Client: The target is the head-tail connector protein from Clostridium botulinum: MAKILTNIEEVKDFINAQYEDDKTITRLIEVAEMYLYNATGIEYDSSNKAAALYCEVLVSDLYDNRVLMDSNKTTVSNKVRFTLQSILLQLKLGGE

The starting nanobody, numbered sequentially, is: QVQLQESGGGLVQAGGSLRLSCAVSGSPFRYLIMGWYRQAPGKQREFVASIGSSGLIDYRDSVKGRFTISRDNAKNTVYLQMNSLKPEDTAVYYCNAVQYVYAEDLIEKNYWGQGTQVTVSS

Backbone model:
Amino acid sequence: MAKILTNIEEVKDFINAQYEDDKTITRLIEVAEMYLYNATGIEYDSSNKAAALYCEVLVSDLYDNRVLMDSNKTTVSNKVRFTLQSILLQLKLGGE
Amino acid sequence: QVQLQESGGGLVQAGGSLRLSCAVSGSPFRYLIMGWYRQAPGKQREFVASIGSSGLIDYRDSVKGRFTISRDNAKNTVYLQMNSLKPEDTAVYYCNAVQYVYAEDLIEKNYWGQGTQVTVSS
Repeated sequence: MAKILTNIEEVKDFINAQYEDDKTITRLIEVAEMYLYNATGIEYDSSNKAAALYCEVLVSDLYDNRVLMDSNKTTVSNKVRFTLQSILLQLKLGGE
Repeated sequence: QVQLQESGGGLVQAGGSLRLSCAVSGSPFRYLIMGWYRQAPGKQREFVASIGSSGLIDYRDSVKGRFTISRDNAKNTVYLQMNSLKPEDTAVYYCNAVQYVYAEDLIEKNYWGQGTQVTVSS
């Protein structure tokens, strides 16, 4: 089960993908949560709003750029990268 | 590095069952996207089943209803229960793990086991 983004309909609303298949969005959530863990070494849950925002922003960017399972690299957009870096700093500084 | 070790392959008559296991080490198993692929002689490796960290499961259409993928996070192990086996299921079965790593970009890494032979006699 997803640990941070636990309400798929809220995620679909955030990224404006209300008609998208649940499997597609769930896979992106799994990727985003794994990525955040690998970036921080910390397991967050849904009570951490900054972790939730990080994952939502990452899911949105991956959805817009279509993460392919047979691709070994996906470039995060520069605008989203700055947003993610800012959130990541907040998580590391306060994410005890 | 993620290391994968398959077991449970063998020879079975058509209609029979086998259970494959894949033990995983070298990374937190619970975040990995786990899967099974197979390759018959002279054919390309093909997807069989996957199971994500949230429990999201996908199957190749030809095995749906006959095969069941599962994971045990406490044992760092993924399983493939194969029922109603057919001769066309004969192949080397490979365990796969997908890891996404933090770098300047999102990088997907794939890890593979050595494979285990499944042979279904008619």

Consultant: All structures here, and all verdicts on whether binding rises, falls or holds, are computed rather than measured.

Client: What does swapping the nanobody's leucine 56 to glutamate do? In CDR2, it rests against the target's Lys23, Thr26 and Arg27.

Consultant: The design is predicted to bind far more weakly, with no reliable pose. Despite the positive charges nearby, this spot probably suits a hydrophobic group lying along those side chains' carbon stems.

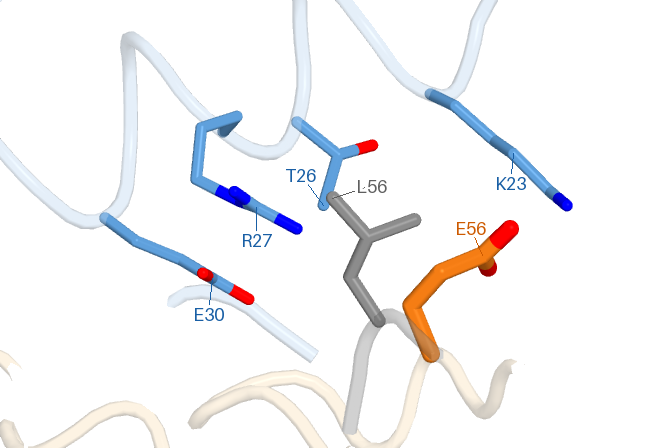
Leucine 56 to glutamate beside target Lys23, Thr26 and Arg27, with the old side chain gray, the new orange and target residues blue. Only one of the repeated predictions is pictured each time, with dashes for its possible hydrogen bonds; the text counts only contacts that most of the models share.

Client: How about tyrosine 31 to glycine with valine 101 to glutamine? Tyr31, in CDR1, lies against target Met34, Tyr37 and Glu43; Val101, in CDR3, grazes target Tyr35 and Asn38.

Consultant: That underperforms in silico, and its placement is uncertain. Losing the ring's broad contact could explain it, though the swaps cannot be separated.

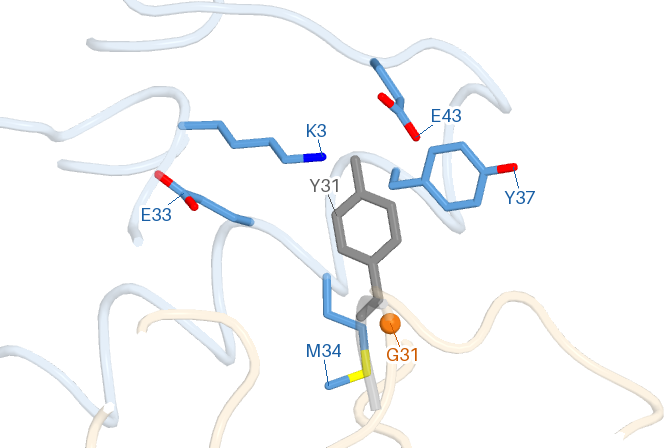
Tyrosine 31 to glycine, overlaid on the earlier pose, near target Met34, Tyr37 and Glu43.

Client: And arginine 30 to asparagine with glycine 52 to arginine? Arg30 forms a salt bridge with target Glu43, while Gly52 just brushes target Arg27 and Glu30.

Consultant: Predicted binding is much worse, and no convincing complex emerges. Asparagine cannot keep the charge pair, and arginine may not fit where glycine sits.

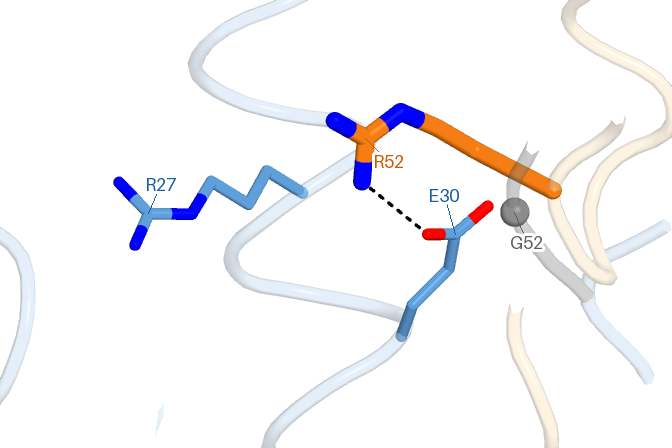
Glycine 52 to arginine near target Arg27 and Glu30.

Client: What of leucine 56 to tyrosine with tyrosine 100 to tryptophan? Leu56 has its Lys23, Thr26 and Arg27 contacts; Tyr100 covers target Val31 and Met34 and makes a backbone hydrogen bond to target Asn38.

Consultant: The pair underperforms badly in silico, without a trustworthy pose. Either larger side chain might crowd the target's helical surface.

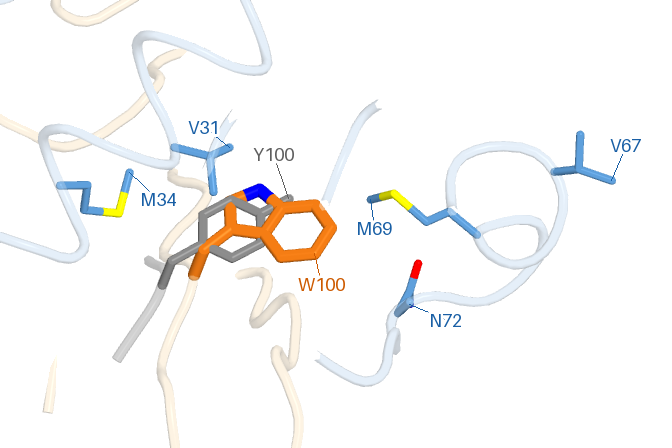
Tyrosine 100 to tryptophan near target Val31 and Met34.

Client: Suppose we swap leucine 56 to isoleucine, against the same target Lys23, Thr26 and Arg27?

Consultant: It is predicted to bind more weakly, and the docking is doubtful. Isoleucine is similarly hydrophobic but branches nearer the backbone, so shape seems to matter.

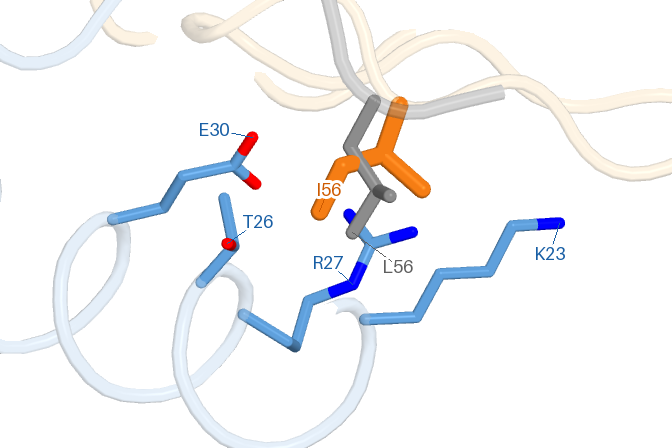
Leucine 56 to isoleucine beside target Lys23, Thr26 and Arg27.

Client: And leucine 56 to tyrosine alone, on that patch?

Consultant: This is predicted to bind worse, again with no dependable pose. The ring probably fits less well than leucine. The drop is smaller than with Trp100 included, suggesting tryptophan adds its own penalty.

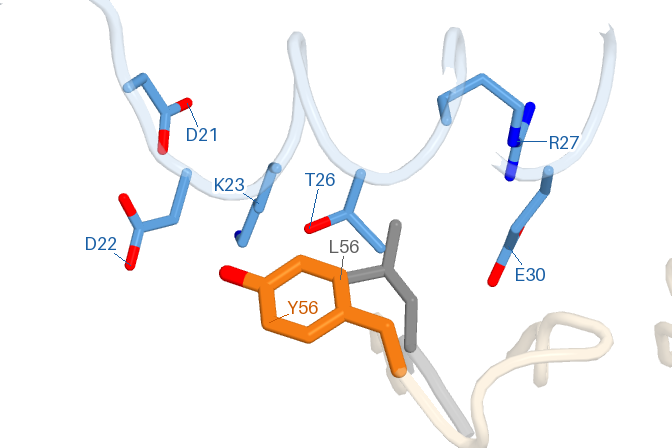
Leucine 56 to tyrosine near target Lys23, Thr26 and Arg27.

Client: What about glutamine 99 to methionine with tyrosine 100 to asparagine? Gln99 skims target Met34 and Asn38; Tyr100 contacts Val31, Met34 and Asn38.

Consultant: Much weaker binding is predicted, and the pose is unresolved. Small, polar asparagine may leave the hydrophobic patch uncovered, although methionine could share the blame.

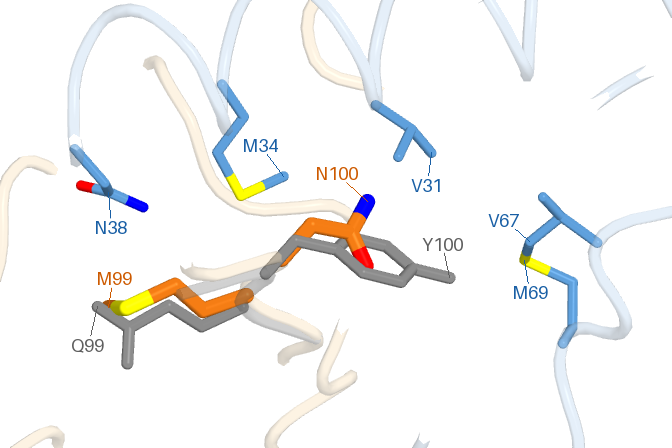
Tyrosine 100 to asparagine and glutamine 99 to methionine, overlaid on the earlier pose, near target Val31, Met34 and Asn38.

Client: Take arginine 30 to leucine, valine 101 to proline and tyrosine 102 to phenylalanine. Arg30 pairs with target Glu43, Val101 grazes Tyr35 and Asn38, and Tyr102 leans on target Tyr35, Ala39 and Leu88.

Consultant: In silico it underperforms heavily, with no credible placement. Leucine removes the charge and proline may distort CDR3, but neither is isolated. The starting design remains the incumbent.

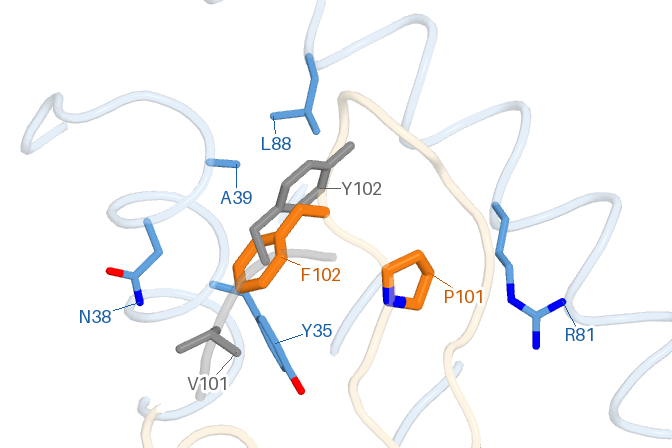
Tyrosine 102 to phenylalanine and valine 101 to proline near target Tyr35, Asn38, Ala39 and Leu88.

Client: How does isoleucine 107 to serine fare? This CDR3 residue hardly reaches target Asn72 and Lys73.

Consultant: It is predicted to bind more tightly and becomes the incumbent. Ser107 makes a backbone hydrogen bond to target Tyr35. The binder's Tyr100 gains Tyr35, Leu106 gains target Leu58, and Asp58 pairs with target Arg27, while Tyr102 loses Tyr35 and Ala39. A smaller residue perhaps lets the loop resettle.

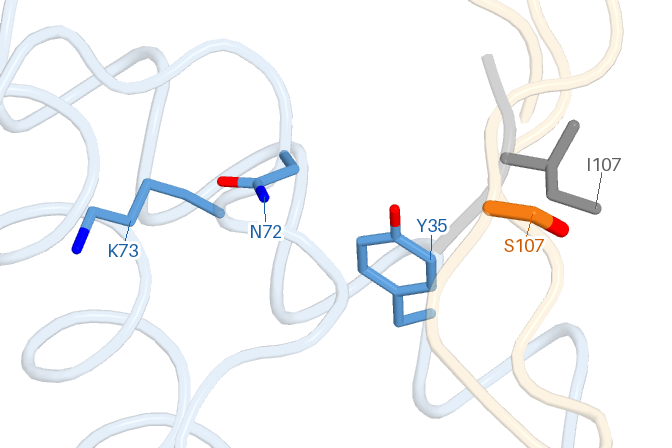
Isoleucine 107 to serine near target Tyr35, Asn72 and Lys73.

Client: What about arginine 30 to lysine, serine 50 to threonine and serine 54 to glutamine? Arg30 bridges to target Glu43 near the like-charged Lys3. Ser50 brushes target Arg27, and Ser54 touches target Met1 and hydrogen-bonds to Glu30.

Consultant: The trio is predicted to bind far worse, with no settled pose. Glutamine may be too long for serine's close hydrogen bonds, but this design cannot single it out.

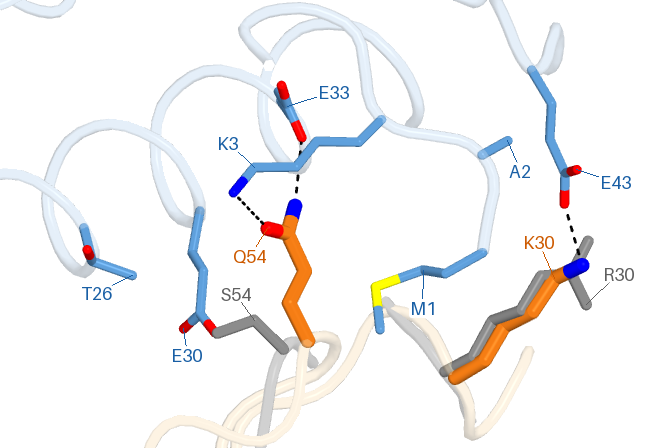
Serine 54 to glutamine and arginine 30 to lysine near target Met1, Lys3, Glu30 and Glu43.

Client: And proline 28 to glutamine with leucine 106 to tyrosine? Pro28 rests on target Tyr37, and Leu106 on target Tyr35 and Leu58.

Consultant: This outperforms the incumbent in silico, and both swaps carry forward. Gln28 keeps the Tyr37 contact. Tyr106 meets target Tyr35, Val76, Arg81 and Leu84 and hydrogen-bonds to target Tyr54. A ring with a polar tip plausibly fills this pocket better, though the credit belongs to the pair.

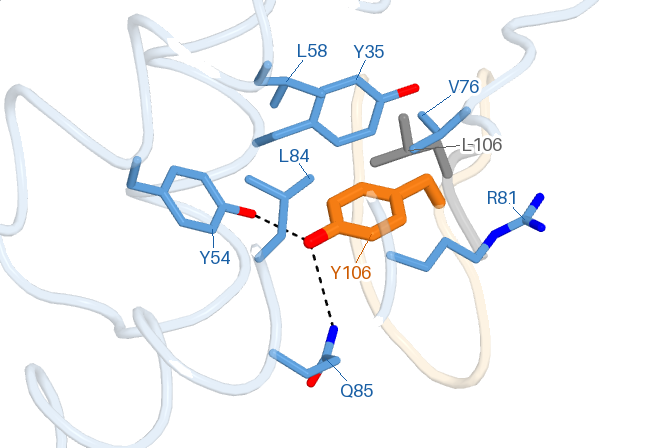
Leucine 106 to tyrosine among target Tyr35, Tyr54, Val76, Arg81 and Leu84.

Client: What about tyrosine 31 to phenylalanine? Tyr31 lies on target Met34, Tyr37 and Glu43, and here also hydrogen-bonds to Glu43.

Consultant: Predicted binding is far weaker. The ring keeps its neighbors but loses the hydrogen bond, and the binder's Tyr106 loses target Tyr54 and Leu84. The hydroxyl apparently matters beside that acidic residue.

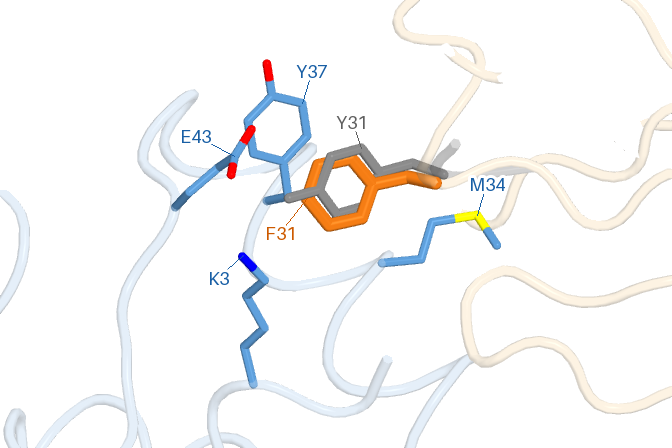
Tyrosine 31 to phenylalanine near target Met34, Tyr37 and Glu43.

Client: Suppose tyrosine 31 to phenylalanine comes with serine 107 to isoleucine and glutamate 108 to arginine? Tyr31 bonds to target Glu43 and Ser107 to Tyr35; Glu108 touches target Asn72 and Lys73 and hydrogen-bonds to Thr74.

Consultant: That underperforms in silico. Those hydrogen bonds go, as does Tyr106's to Tyr54, while Arg108 lies along target Asp70, Ser71 and Asn72, bonding backbone to backbone with Asn72. The drop is milder than with Phe31 alone, so something may compensate.

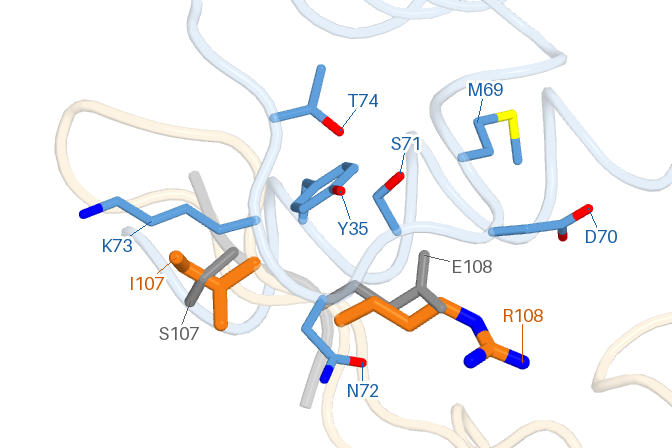
Glutamate 108 to arginine and serine 107 to isoleucine near target Tyr35, Asp70, Ser71 and Asn72.

Client: How about valine 101 to isoleucine, tyrosine 102 to isoleucine and glutamate 108 to arginine? Val101 grazes target Tyr35 and Asn38, Tyr102 touches Ala39 and Leu88 and hydrogen-bonds to Gln85, and Glu108 contacts Asn72, Lys73 and Thr74.

Consultant: Tighter binding is predicted, making this the incumbent. Ile101 sits against target Asn38 and Ile102 against Tyr35. Arg108 touches Lys73 and hydrogen-bonds to the backbones of Ser71 and Asn72, while the binder's Tyr106 gains a backbone bond with Thr74. Together they may seat CDR3 better between the target's helix and loop.

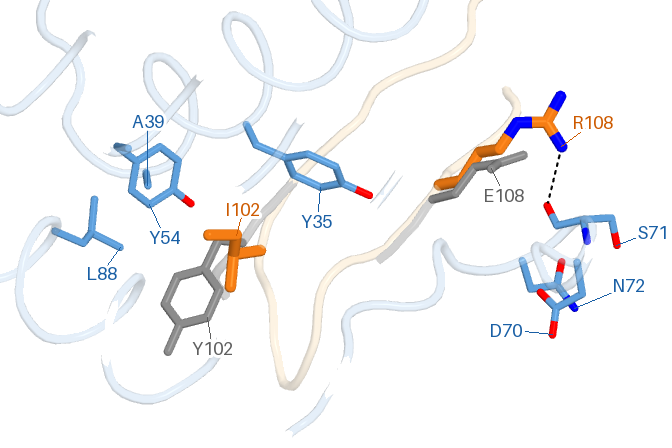
Glutamate 108 to arginine and tyrosine 102 to isoleucine near target Tyr35, Ala39, Ser71 and Asn72.

Client: And arginine 30 to lysine alone, at the salt bridge with target Glu43?

Consultant: Predicted binding is essentially unchanged, so the incumbent stays. Lysine keeps the bridge, though it sits near target Lys3 and the binder's Arg108 loses its Ser71 bond. Either positive residue seems adequate, which casts suspicion on the serine swaps that accompanied lysine earlier.

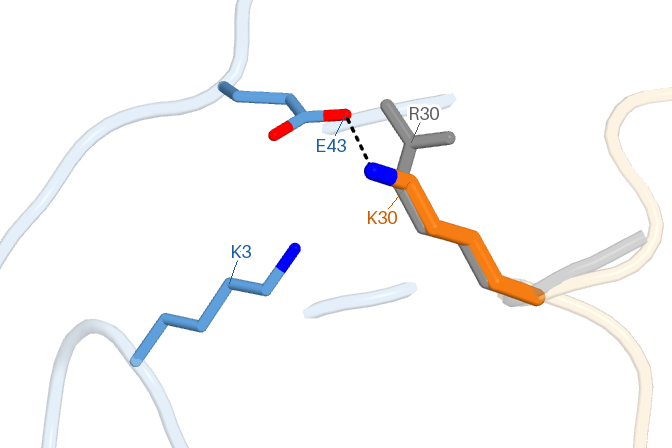
Arginine 30 to lysine near target Lys3 and Glu43.

Client: What about glycine 52 to aspartate, where the binder skims target Arg27 and Glu30?

Consultant: It underperforms sharply in silico and finds no reliable pose. Designs with either charge here fare poorly, so there may simply be little room for a side chain.

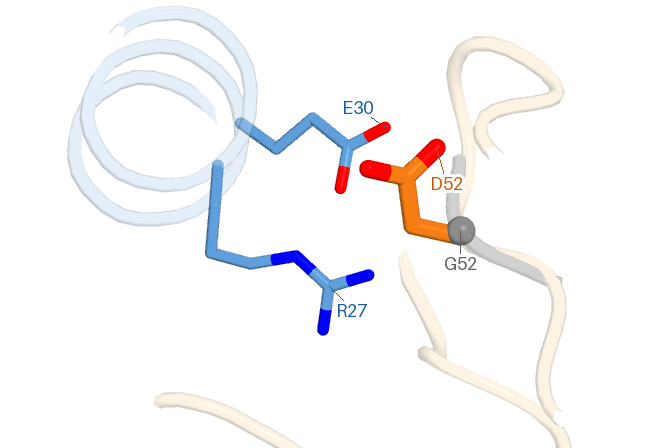
Glycine 52 to aspartate, overlaid on the earlier pose, near target Arg27 and Glu30.

Client: And tyrosine 31 to phenylalanine with arginine 108 to leucine? Tyr31 rests on target Met34, Tyr37 and Glu43; Arg108 holds Ser71, Asn72 and Lys73.

Consultant: This is predicted to bind much worse. Phe31 keeps its neighbors, but Leu108 only brushes Asn72, and the binder's Asp105 loses its salt bridge with target Arg81. A looser grip on the loop may contribute. Tyr31 shows no hydrogen bond in this incumbent, so contacts don't fully explain phenylalanine's recurring poor showing.

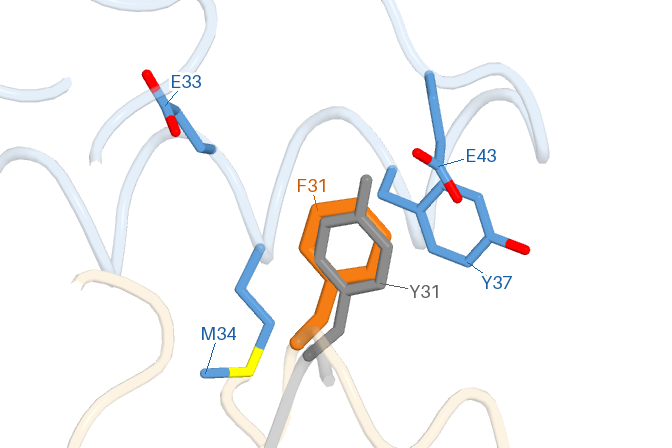
Tyrosine 31 to phenylalanine beside target Met34, Tyr37 and Glu43.

Client: Which design comes out best overall?

Consultant: The one carrying Gln28, Ile101, Ile102, Tyr106, Ser107 and Arg108. It has a confidently modelled interface and is predicted to bind far better than the start: QVQLQESGGGLVQAGGSLRLSCAVSGSQFRYLIMGWYRQAPGKQREFVASIGSSGLIDYRDSVKGRFTISRDNAKNTVYLQMNSLKPEDTAVYYCNAVQYIIAEDYSRKNYWGQGTQVTVSS

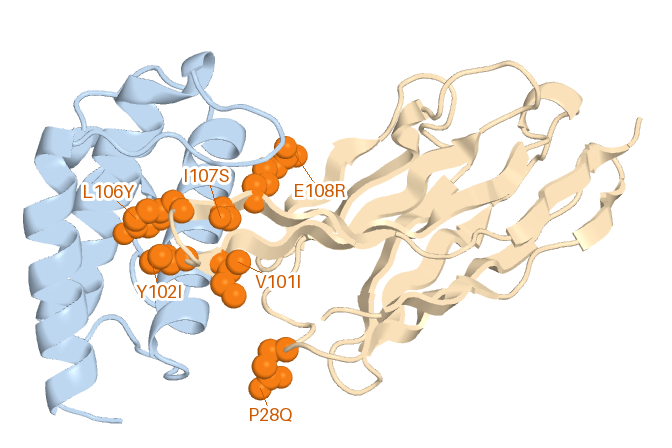
The final complex, with the target pale blue, the binder pale orange and side chains that differ from the start as orange spheres.

Client: So what does this target want from a binder?

Consultant: Along the target's helical face, the predictions favor keeping the binder's Leu56 on Lys23, Thr26 and Arg27, tiny Gly52 and hydrogen-bonding Ser54 by Glu30, and tyrosines 31 and 100 around Met34. They favor a positive residue at binder position 30 for target Glu43, with Asp58 and Asp105 pairing with target Lys23 and Arg81.

In CDR3, they favor small Ser107 and, with support only from combined swaps, isoleucines at 101 and 102, Tyr106 reaching target Tyr54, and Arg108 along the target's Ser71 to Lys73 loop. They argue against removing Tyr31's hydroxyl, putting a charged side chain at 52, replacing Leu56 even with isoleucine and, less certainly, resizing Tyr100.